Q: An arginine sits between a glycine and a cysteine in a loop of the BFD-like [2Fe-2S]-binding domain-containing protein from Turicibacter. What does the site around it ask of a 94-residue minibinder?

Target sequence: MSLPREEYIEIRHAQAKGARTIDDILKMTSIQADTPEKMKEIEDVLYLACSCKKVSVEEVAIAVQNGADTVEKIQELTEAGTVCGRCIPILENILELKH

Starting binder: PLSEKELMEMVLRMDEMSVKEIMELHQLMVEFADEAMRRNPHIKDRRVRRYYNSVRRLAEFAKANPDLTKEQLEGIGDMQIVYVSLLVEAIAAN

The two are predicted to dock like this:
Amino acid sequence: MSLPREEYIEIRHAQAKGARTIDDILKMTSIQADTPEKMKEIEDVLYLACSCKKVSVEEVAIAVQNGADTVEKIQELTEAGTVCGRCIPILENILELKH
Amino acid sequence: PLSEKELMEMVLRMDEMSVKEIMELHQLMVEFADEAMRRNPHIKDRRVRRYYNSVRRLAEFAKANPDLTKEQLEGIGDMQIVYVSLLVEAIAAN
Repeated sequence: MSLPREEYIEIRHAQAKGARTIDDILKMTSIQADTPEKMKEIEDVLYLACSCKKVSVEEVAIAVQNGADTVEKIQELTEAGTVCGRCIPILENILELKH
Repeated sequence: PLSEKELMEMVLRMDEMSVKEIMELHQLMVEFADEAMRRNPHIKDRRVRRYYNSVRRLAEFAKANPDLTKEQLEGIGDMQIVYVSLLVEAIAAN
């Protein structure tokens, strides 16, 4: 992971409160995106629900829309949250917002 | 019991901690969340329970998966403090 810990925490906090785009992150946090590499790192955090399995937030949302109603079903259908575990709350957040 | 600020300070120094110390930090965050729920039994907001459950589930995952690297255990702590902060905010809003 190349983002500072403090910035990763800020992004995830903002995301849980509704941030969806890099512009949202720049408005809601103190983070500065001064290179294309930095912008890509921020986007990867925002758009990937699980970096270990490369499962996007959109893929999880689609699984929920198609009837996955528990974190366990999301894990079974997408494999998100099965390796490192830190994305499990992201799955729960998507489930709550789509329910 | 540690405050949210004290927990954040420890999270920001996890790179200096051993695996044992990081897993102890996971439990300190669970203890904080447990106490927050005990002090606020009347709140029925589903978000409060969801954020609380996230703090606990992260610690449970780390215990159930002994092969996690230090970096992965740090990632669990990073996500725990996000949900500790969200829990505090949600309780204050209710």

A: That residue, target Arg86, lies between a helix bearing Arg5, Tyr8 and Arg12 and a stretch bearing Pro89, Glu92 and Asn93. The binder meets them mainly with its third and fourth helices. Every structure and outcome here comes from a predictive model, with no binding measured.

Q: Binder Met14 rests against target Arg5, and binder Ile81 against target Ile9. What does p.Met14Tyr/p.Ile81Tyr do?

A: It is predicted to be neutral. Each tyrosine keeps the same partner, so the rings seem to fit without adding much. The starting binder remains the best design so far.

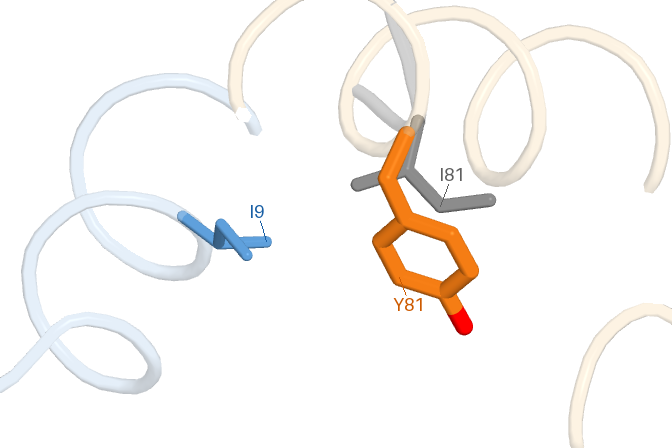
The edit p.Ile81Tyr beside target Ile9, with the old side chain gray, the new one orange and target residues blue. Only one of the repeated predictions is pictured each time, with dashes for its possible hydrogen bonds; the text follows the consensus of the predictions, so the two can differ.

Q: In the fourth helix, Gln72 touches target Cys84, while Asp78 contacts target Tyr8 and forms a salt bridge with Arg5. How does p.Gln72Ile/p.Asp78Met fare?

A: Predicted affinity decreases. The pose shifts, Ile72 meets target Gly85, and Met78 lies against target Arg5, Tyr8 and Arg86. Losing an acid among arginines may be the cost, though neither edit is isolated.

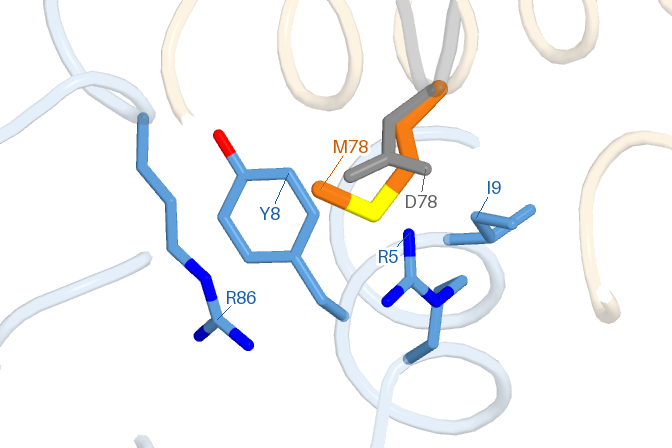
The edit p.Asp78Met near target Arg5, Tyr8 and Arg86, with the old binder overlaid on the new pose.

Q: Next to Asp78, binder Met79 contacts target Arg12, Arg86, Pro89 and Ile90. What about p.Asp78Glu/p.Met79Asp?

A: This variant is predicted to strengthen binding and becomes the best design so far. The longer Glu78 bridges target Arg5 and Arg86, while Asp79 pairs with target Arg12 and Arg86 and hydrogen-bonds to Tyr8. The backbone of binder Gly75 also bonds to Arg86. Together, the acids appear to complement this positive patch.

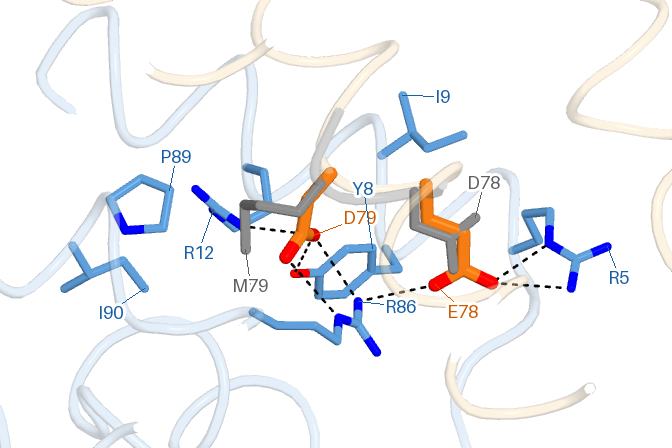
The edits p.Asp78Glu/p.Met79Asp among target Arg5, Tyr8, Arg12 and Arg86.

Q: Gly75 holds target Arg86 through its backbone alone. What happens with p.Gly75Met?

A: The binder is less likely to bind, by the model. Methionine leans on the arginine, but the backbone hydrogen bond disappears. A greasy contact is probably a poor substitute for a polar one here.

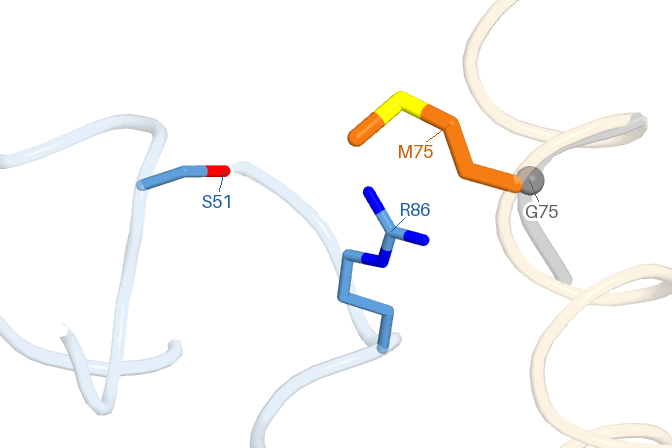
The edit p.Gly75Met near target Ser51 and Arg86.

Q: Binder Arg38 has no lasting target contact, and Ser54, in the third helix, sits against target Pro89. And p.Arg38Lys/p.Ser54Gln?

A: The pair is predicted to be deleterious. Lys38 stays clear of the target and Gln54 still meets Pro89, but binder Arg50 loses its packing on target Asn93, as does Leu58 on target Arg86. The larger glutamine may displace its neighbors.

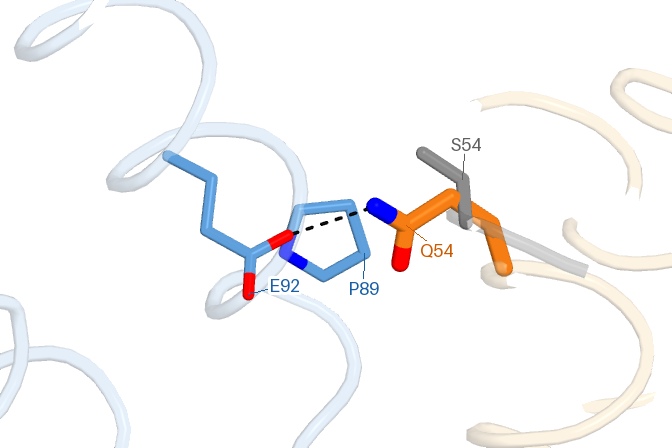
The edit p.Ser54Gln with target Pro89 and Glu92.

Q: Neither Met10 nor Ala64 of the binder steadily touches the target. Does p.Met10Arg/p.Ala64Lys matter?

A: Predicted affinity is essentially unchanged. Neither new side chain engages the target, which likely explains why the added charge is tolerated.

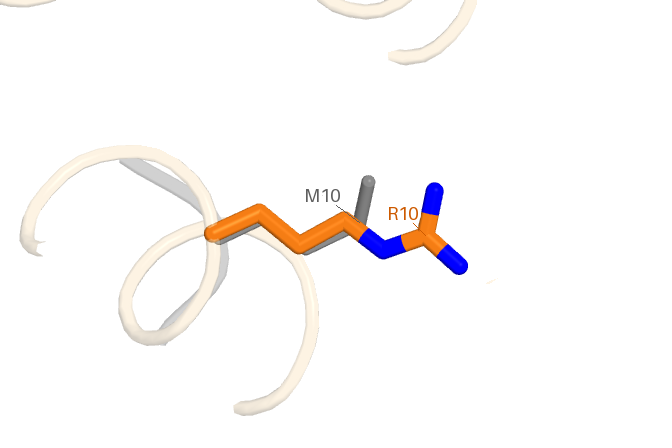
The edit p.Met10Arg, with no target residue near enough to draw.

Q: With Ser54 on target Pro89 and Gly75 bonded to target Arg86, what comes of p.Ser54Asn/p.Gly75Ser?

A: It is predicted to impair binding. Asn54 keeps the proline contact and Ser75 hydrogen-bonds to the arginine, yet the binder loses packing on target Cys84, Ile88 and Asn93. Either larger residue could be unsettling the fit.

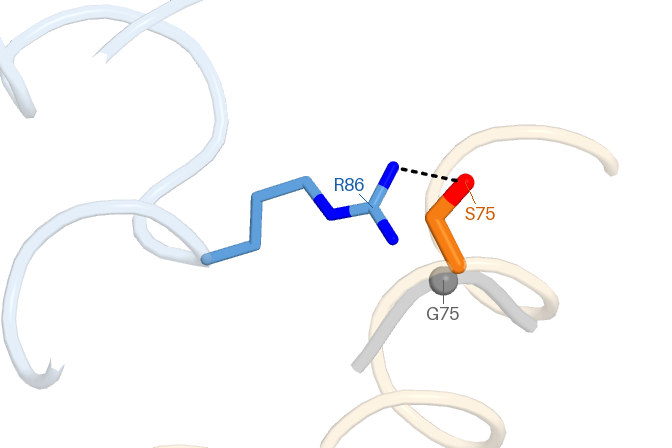
The edit p.Gly75Ser beside target Arg86.

Q: Phe61, in the third helix, covers target Cys84, Gly85 and Ile88. What is the effect of p.Phe61Ile?

A: Predicted affinity increases, making this the best design so far. Ile61 retains the Gly85 and Ile88 contacts, while binder Leu68 now reaches target Cys84 and binder Ile76 reaches target Arg86. A smaller hydrophobic side chain seems to let its neighbors close around the loop.

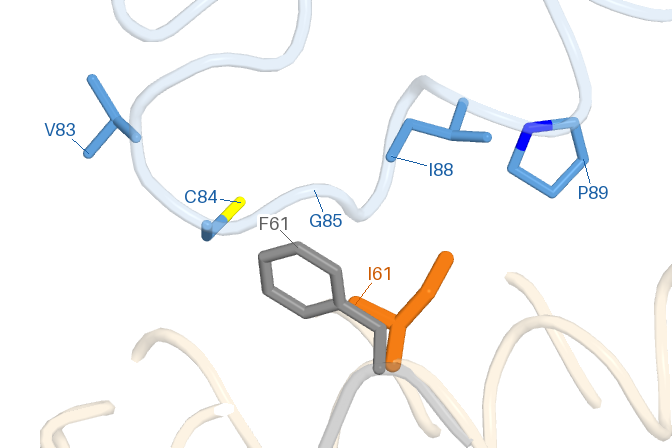
The edit p.Phe61Ile near target Cys84, Gly85 and Ile88.

Q: Binder Glu74 pairs with target Arg5, next to Gly75 and its backbone bond to target Arg86. How about p.Glu74Arg/p.Gly75Asp?

A: The predicted effect is neutral. Arg74 puts a like charge near target Arg5, which finds a partner in binder Asp15, and Asp75 forms a salt bridge with target Arg86. Gains and losses may cancel, so position 75 can apparently carry an acid in this setting.

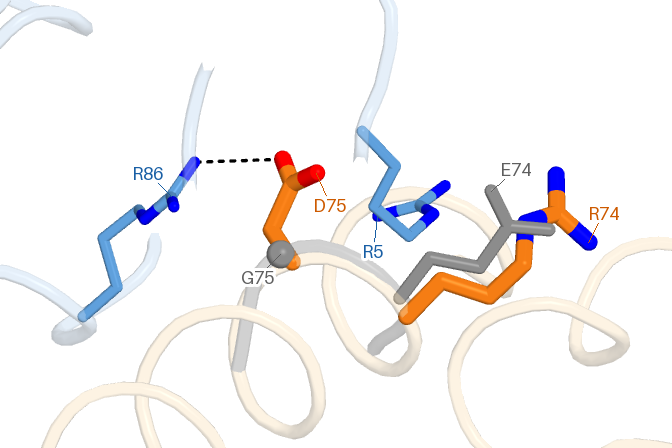
The edits p.Glu74Arg/p.Gly75Asp with target Arg5 and Arg86.

Q: Leu12, in the first helix, touches target Arg5 and Glu6, and Leu58, in the third, touches target Arg86 and Pro89. What does p.Leu12Phe/p.Leu58Lys do?

A: It is predicted to weaken binding. The pose moves, and Phe12 adds a contact with target Ile9. Lys58 leaves target Arg86 and hydrogen-bonds to Asn93, which binder Arg50 releases. A lysine may be unwelcome beside the arginine, though the phenylalanine could contribute.

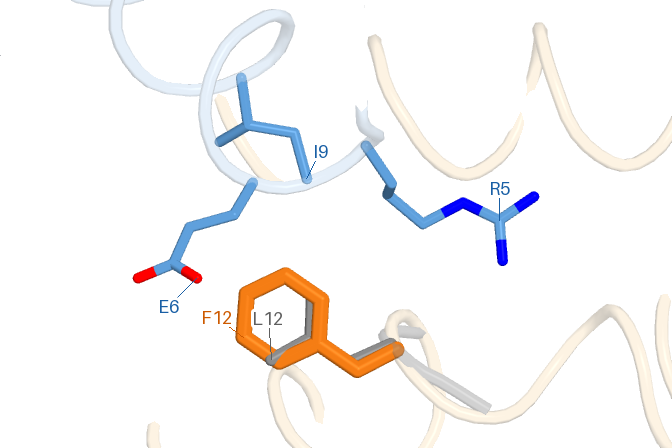
The edit p.Leu12Phe near target Arg5, Glu6 and Ile9, with the old binder overlaid on the new pose.

Q: Ser54 adjoins target Pro89, and Glu78 spans target Arg5 and Arg86 while touching Tyr8. What follows from p.Ser54Arg/p.Glu78Met?

A: Predicted affinity decreases sharply. Met78 still lies on Arg5 and Tyr8 but cannot form salt bridges, and Arg54 takes over the bond to target Asn93 from binder Arg50. Both the missing acid and the extra bulk are plausible causes.

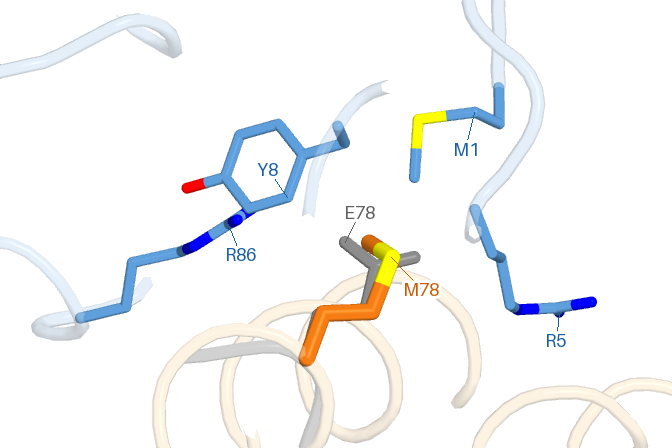
The edit p.Glu78Met with target Arg5, Tyr8 and Arg86.

Q: Binder Glu16 makes no regular target contact, while Leu86, in the fourth helix, rests on target His13 and Ala16. And p.Glu16Ser/p.Leu86Asn?

A: The pair is predicted to be beneficial and carries forward as the best design so far. Ser16 remains off the interface, and Asn86 only grazes His13 and Ala16. The contacts do not explain the gain.

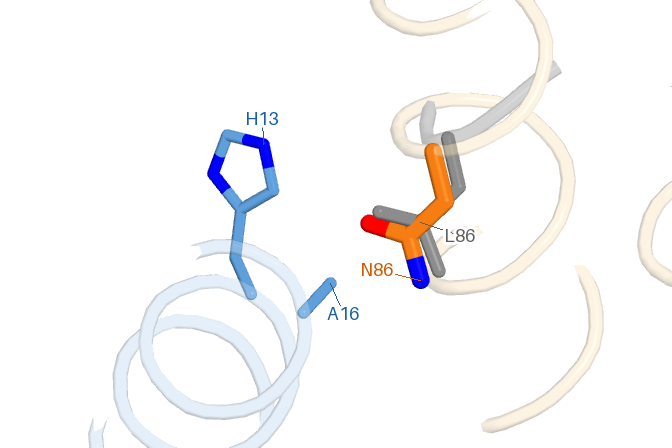
The edit p.Leu86Asn near target His13 and Ala16.

Q: Val11, in the first helix, just brushes target Arg5 and Ile9. How does p.Val11Gln turn out?

A: By the model, this variant is less likely to bind. Gln11 gains packing and a backbone hydrogen bond with Arg5, so the new contacts offer no explanation. The valine may help the binder's own helices fit together.

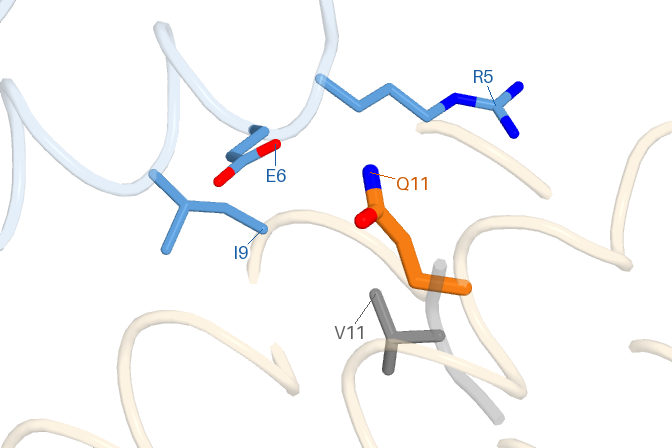
The edit p.Val11Gln near target Arg5, Glu6 and Ile9.

Q: Binder Arg57 forms a salt bridge with target Glu92, and binder Glu89 hydrogen-bonds to target His13. What about p.Arg57Met/p.Glu89Phe?

A: Predicted affinity stays about level. Met57 stretches along target Ile88, Pro89 and Glu92, and Phe89 meets target Lys17. The new packing may make up for the lost polar interactions.

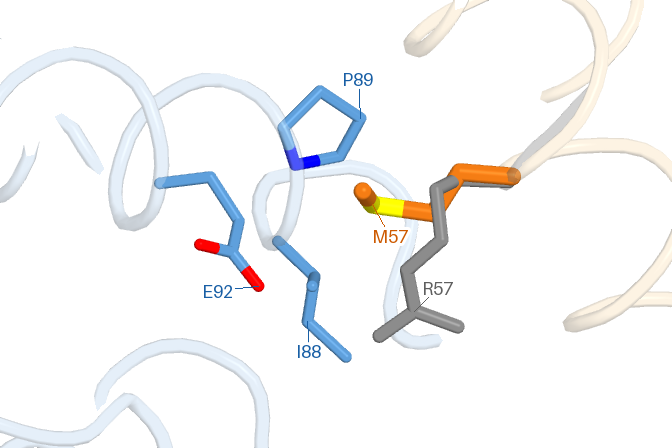
The edit p.Arg57Met with target Ile88, Pro89 and Glu92.

Q: Glu78 pairs with target Arg5 and Arg86, and a turn along, Val82 touches target Ile9 and Arg12. What does p.Glu78Leu/p.Val82Asp bring?

A: It is predicted to be strongly deleterious. Leu78 contacts target Arg5, Tyr8 and Ile9 without any salt bridge, while Asp82 pairs with Arg12 but leaves Ile9. Placement of the acid seems to matter: every variant with a hydrophobic residue at 78 fares worse, though always alongside another edit.

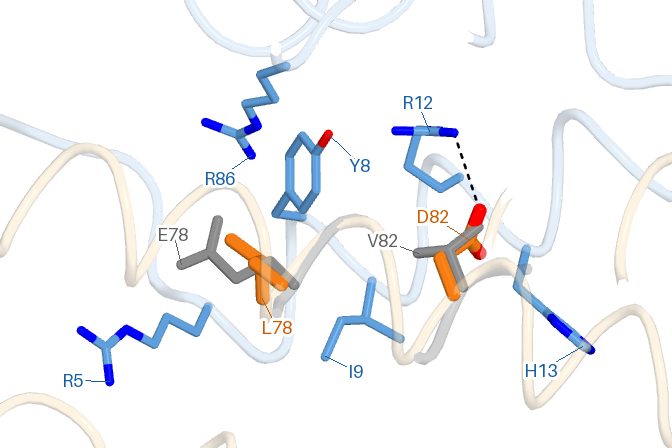
The edits p.Glu78Leu/p.Val82Asp near target Arg5, Ile9, Arg12 and Arg86.

Q: Returning to Arg57 and its salt bridge with target Glu92, what does p.Arg57Leu do?

A: It is predicted to impair binding severely. Leu57 touches target Ile88 and Pro89 but loses Glu92 entirely. Methionine also lacks the charge yet is tolerated, so reaching Glu92 may be what counts, unless Phe89 compensates in that variant.

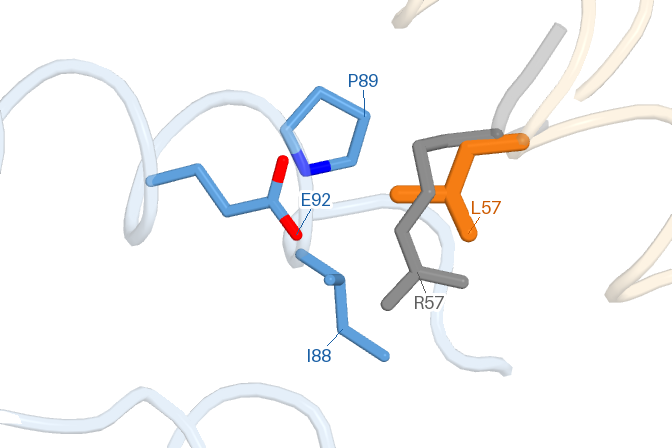
The edit p.Arg57Leu with target Ile88, Pro89 and Glu92.

Q: Leu12 lies on target Arg5 and Glu6, and Glu74 pairs with that same arginine. How does p.Leu12Tyr/p.Glu74Lys fare?

A: It is predicted to be neutral. Tyr12 keeps both partners, and Lys74 sits near target Arg5, which again pairs with binder Asp15. That substitute may be why Glu74 appears dispensable.

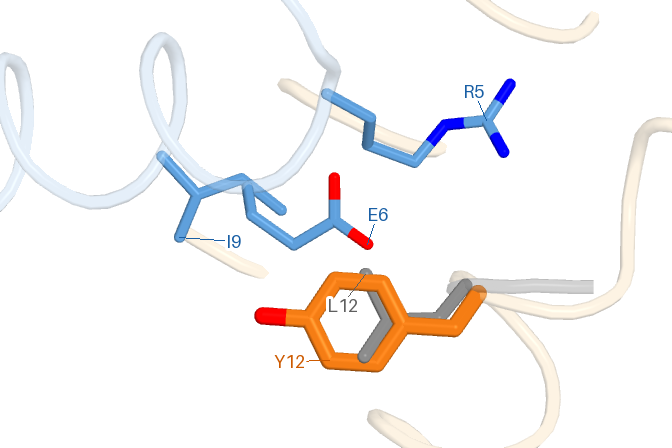
The edit p.Leu12Tyr near target Arg5, Glu6 and Ile9.

Q: Which design is best overall?

A: The one carrying p.Glu16Ser/p.Phe61Ile/p.Asp78Glu/p.Met79Asp/p.Leu86Asn. Its predicted affinity is far above that of the starting binder, and its interface is modelled with confidence.

Final binder: PLSEKELMEMVLRMDSMSVKEIMELHQLMVEFADEAMRRNPHIKDRRVRRYYNSVRRLAEIAKANPDLTKEQLEGIGEDQIVYVSNLVEAIAAN

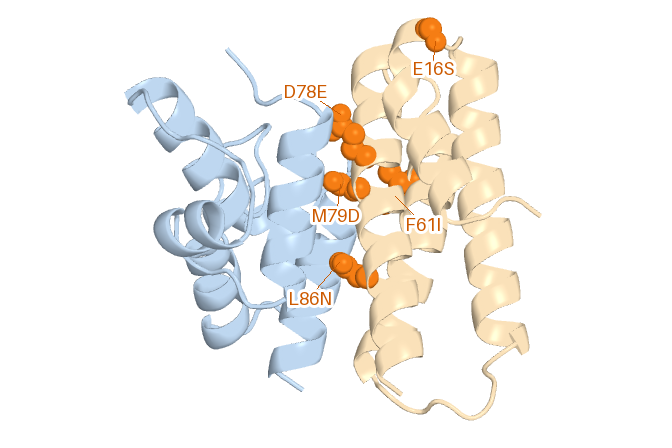
The final complex, with the target pale blue, the binder pale orange and side chains that differ from the start as orange spheres.

Q: What does this target want from a binder?

A: The predictions favor acids at binder positions 78 and 79, facing target Arg5, Arg12 and Arg86. They favor a compact hydrophobic residue at 61 against the loop, and a long side chain at 57, such as arginine, that reaches target Glu92. The best design also keeps Leu58 on target Arg86 and Pro89, Val82 on target Ile9, and a small serine at 54.

They disfavor methionine at 75, where glycine serves well, along with leucine at 57 and glutamine at 11. On the less certain evidence of paired edits, they also count against hydrophobic residues at 78, larger ones at 54, lysine at 58 and aspartate at 82.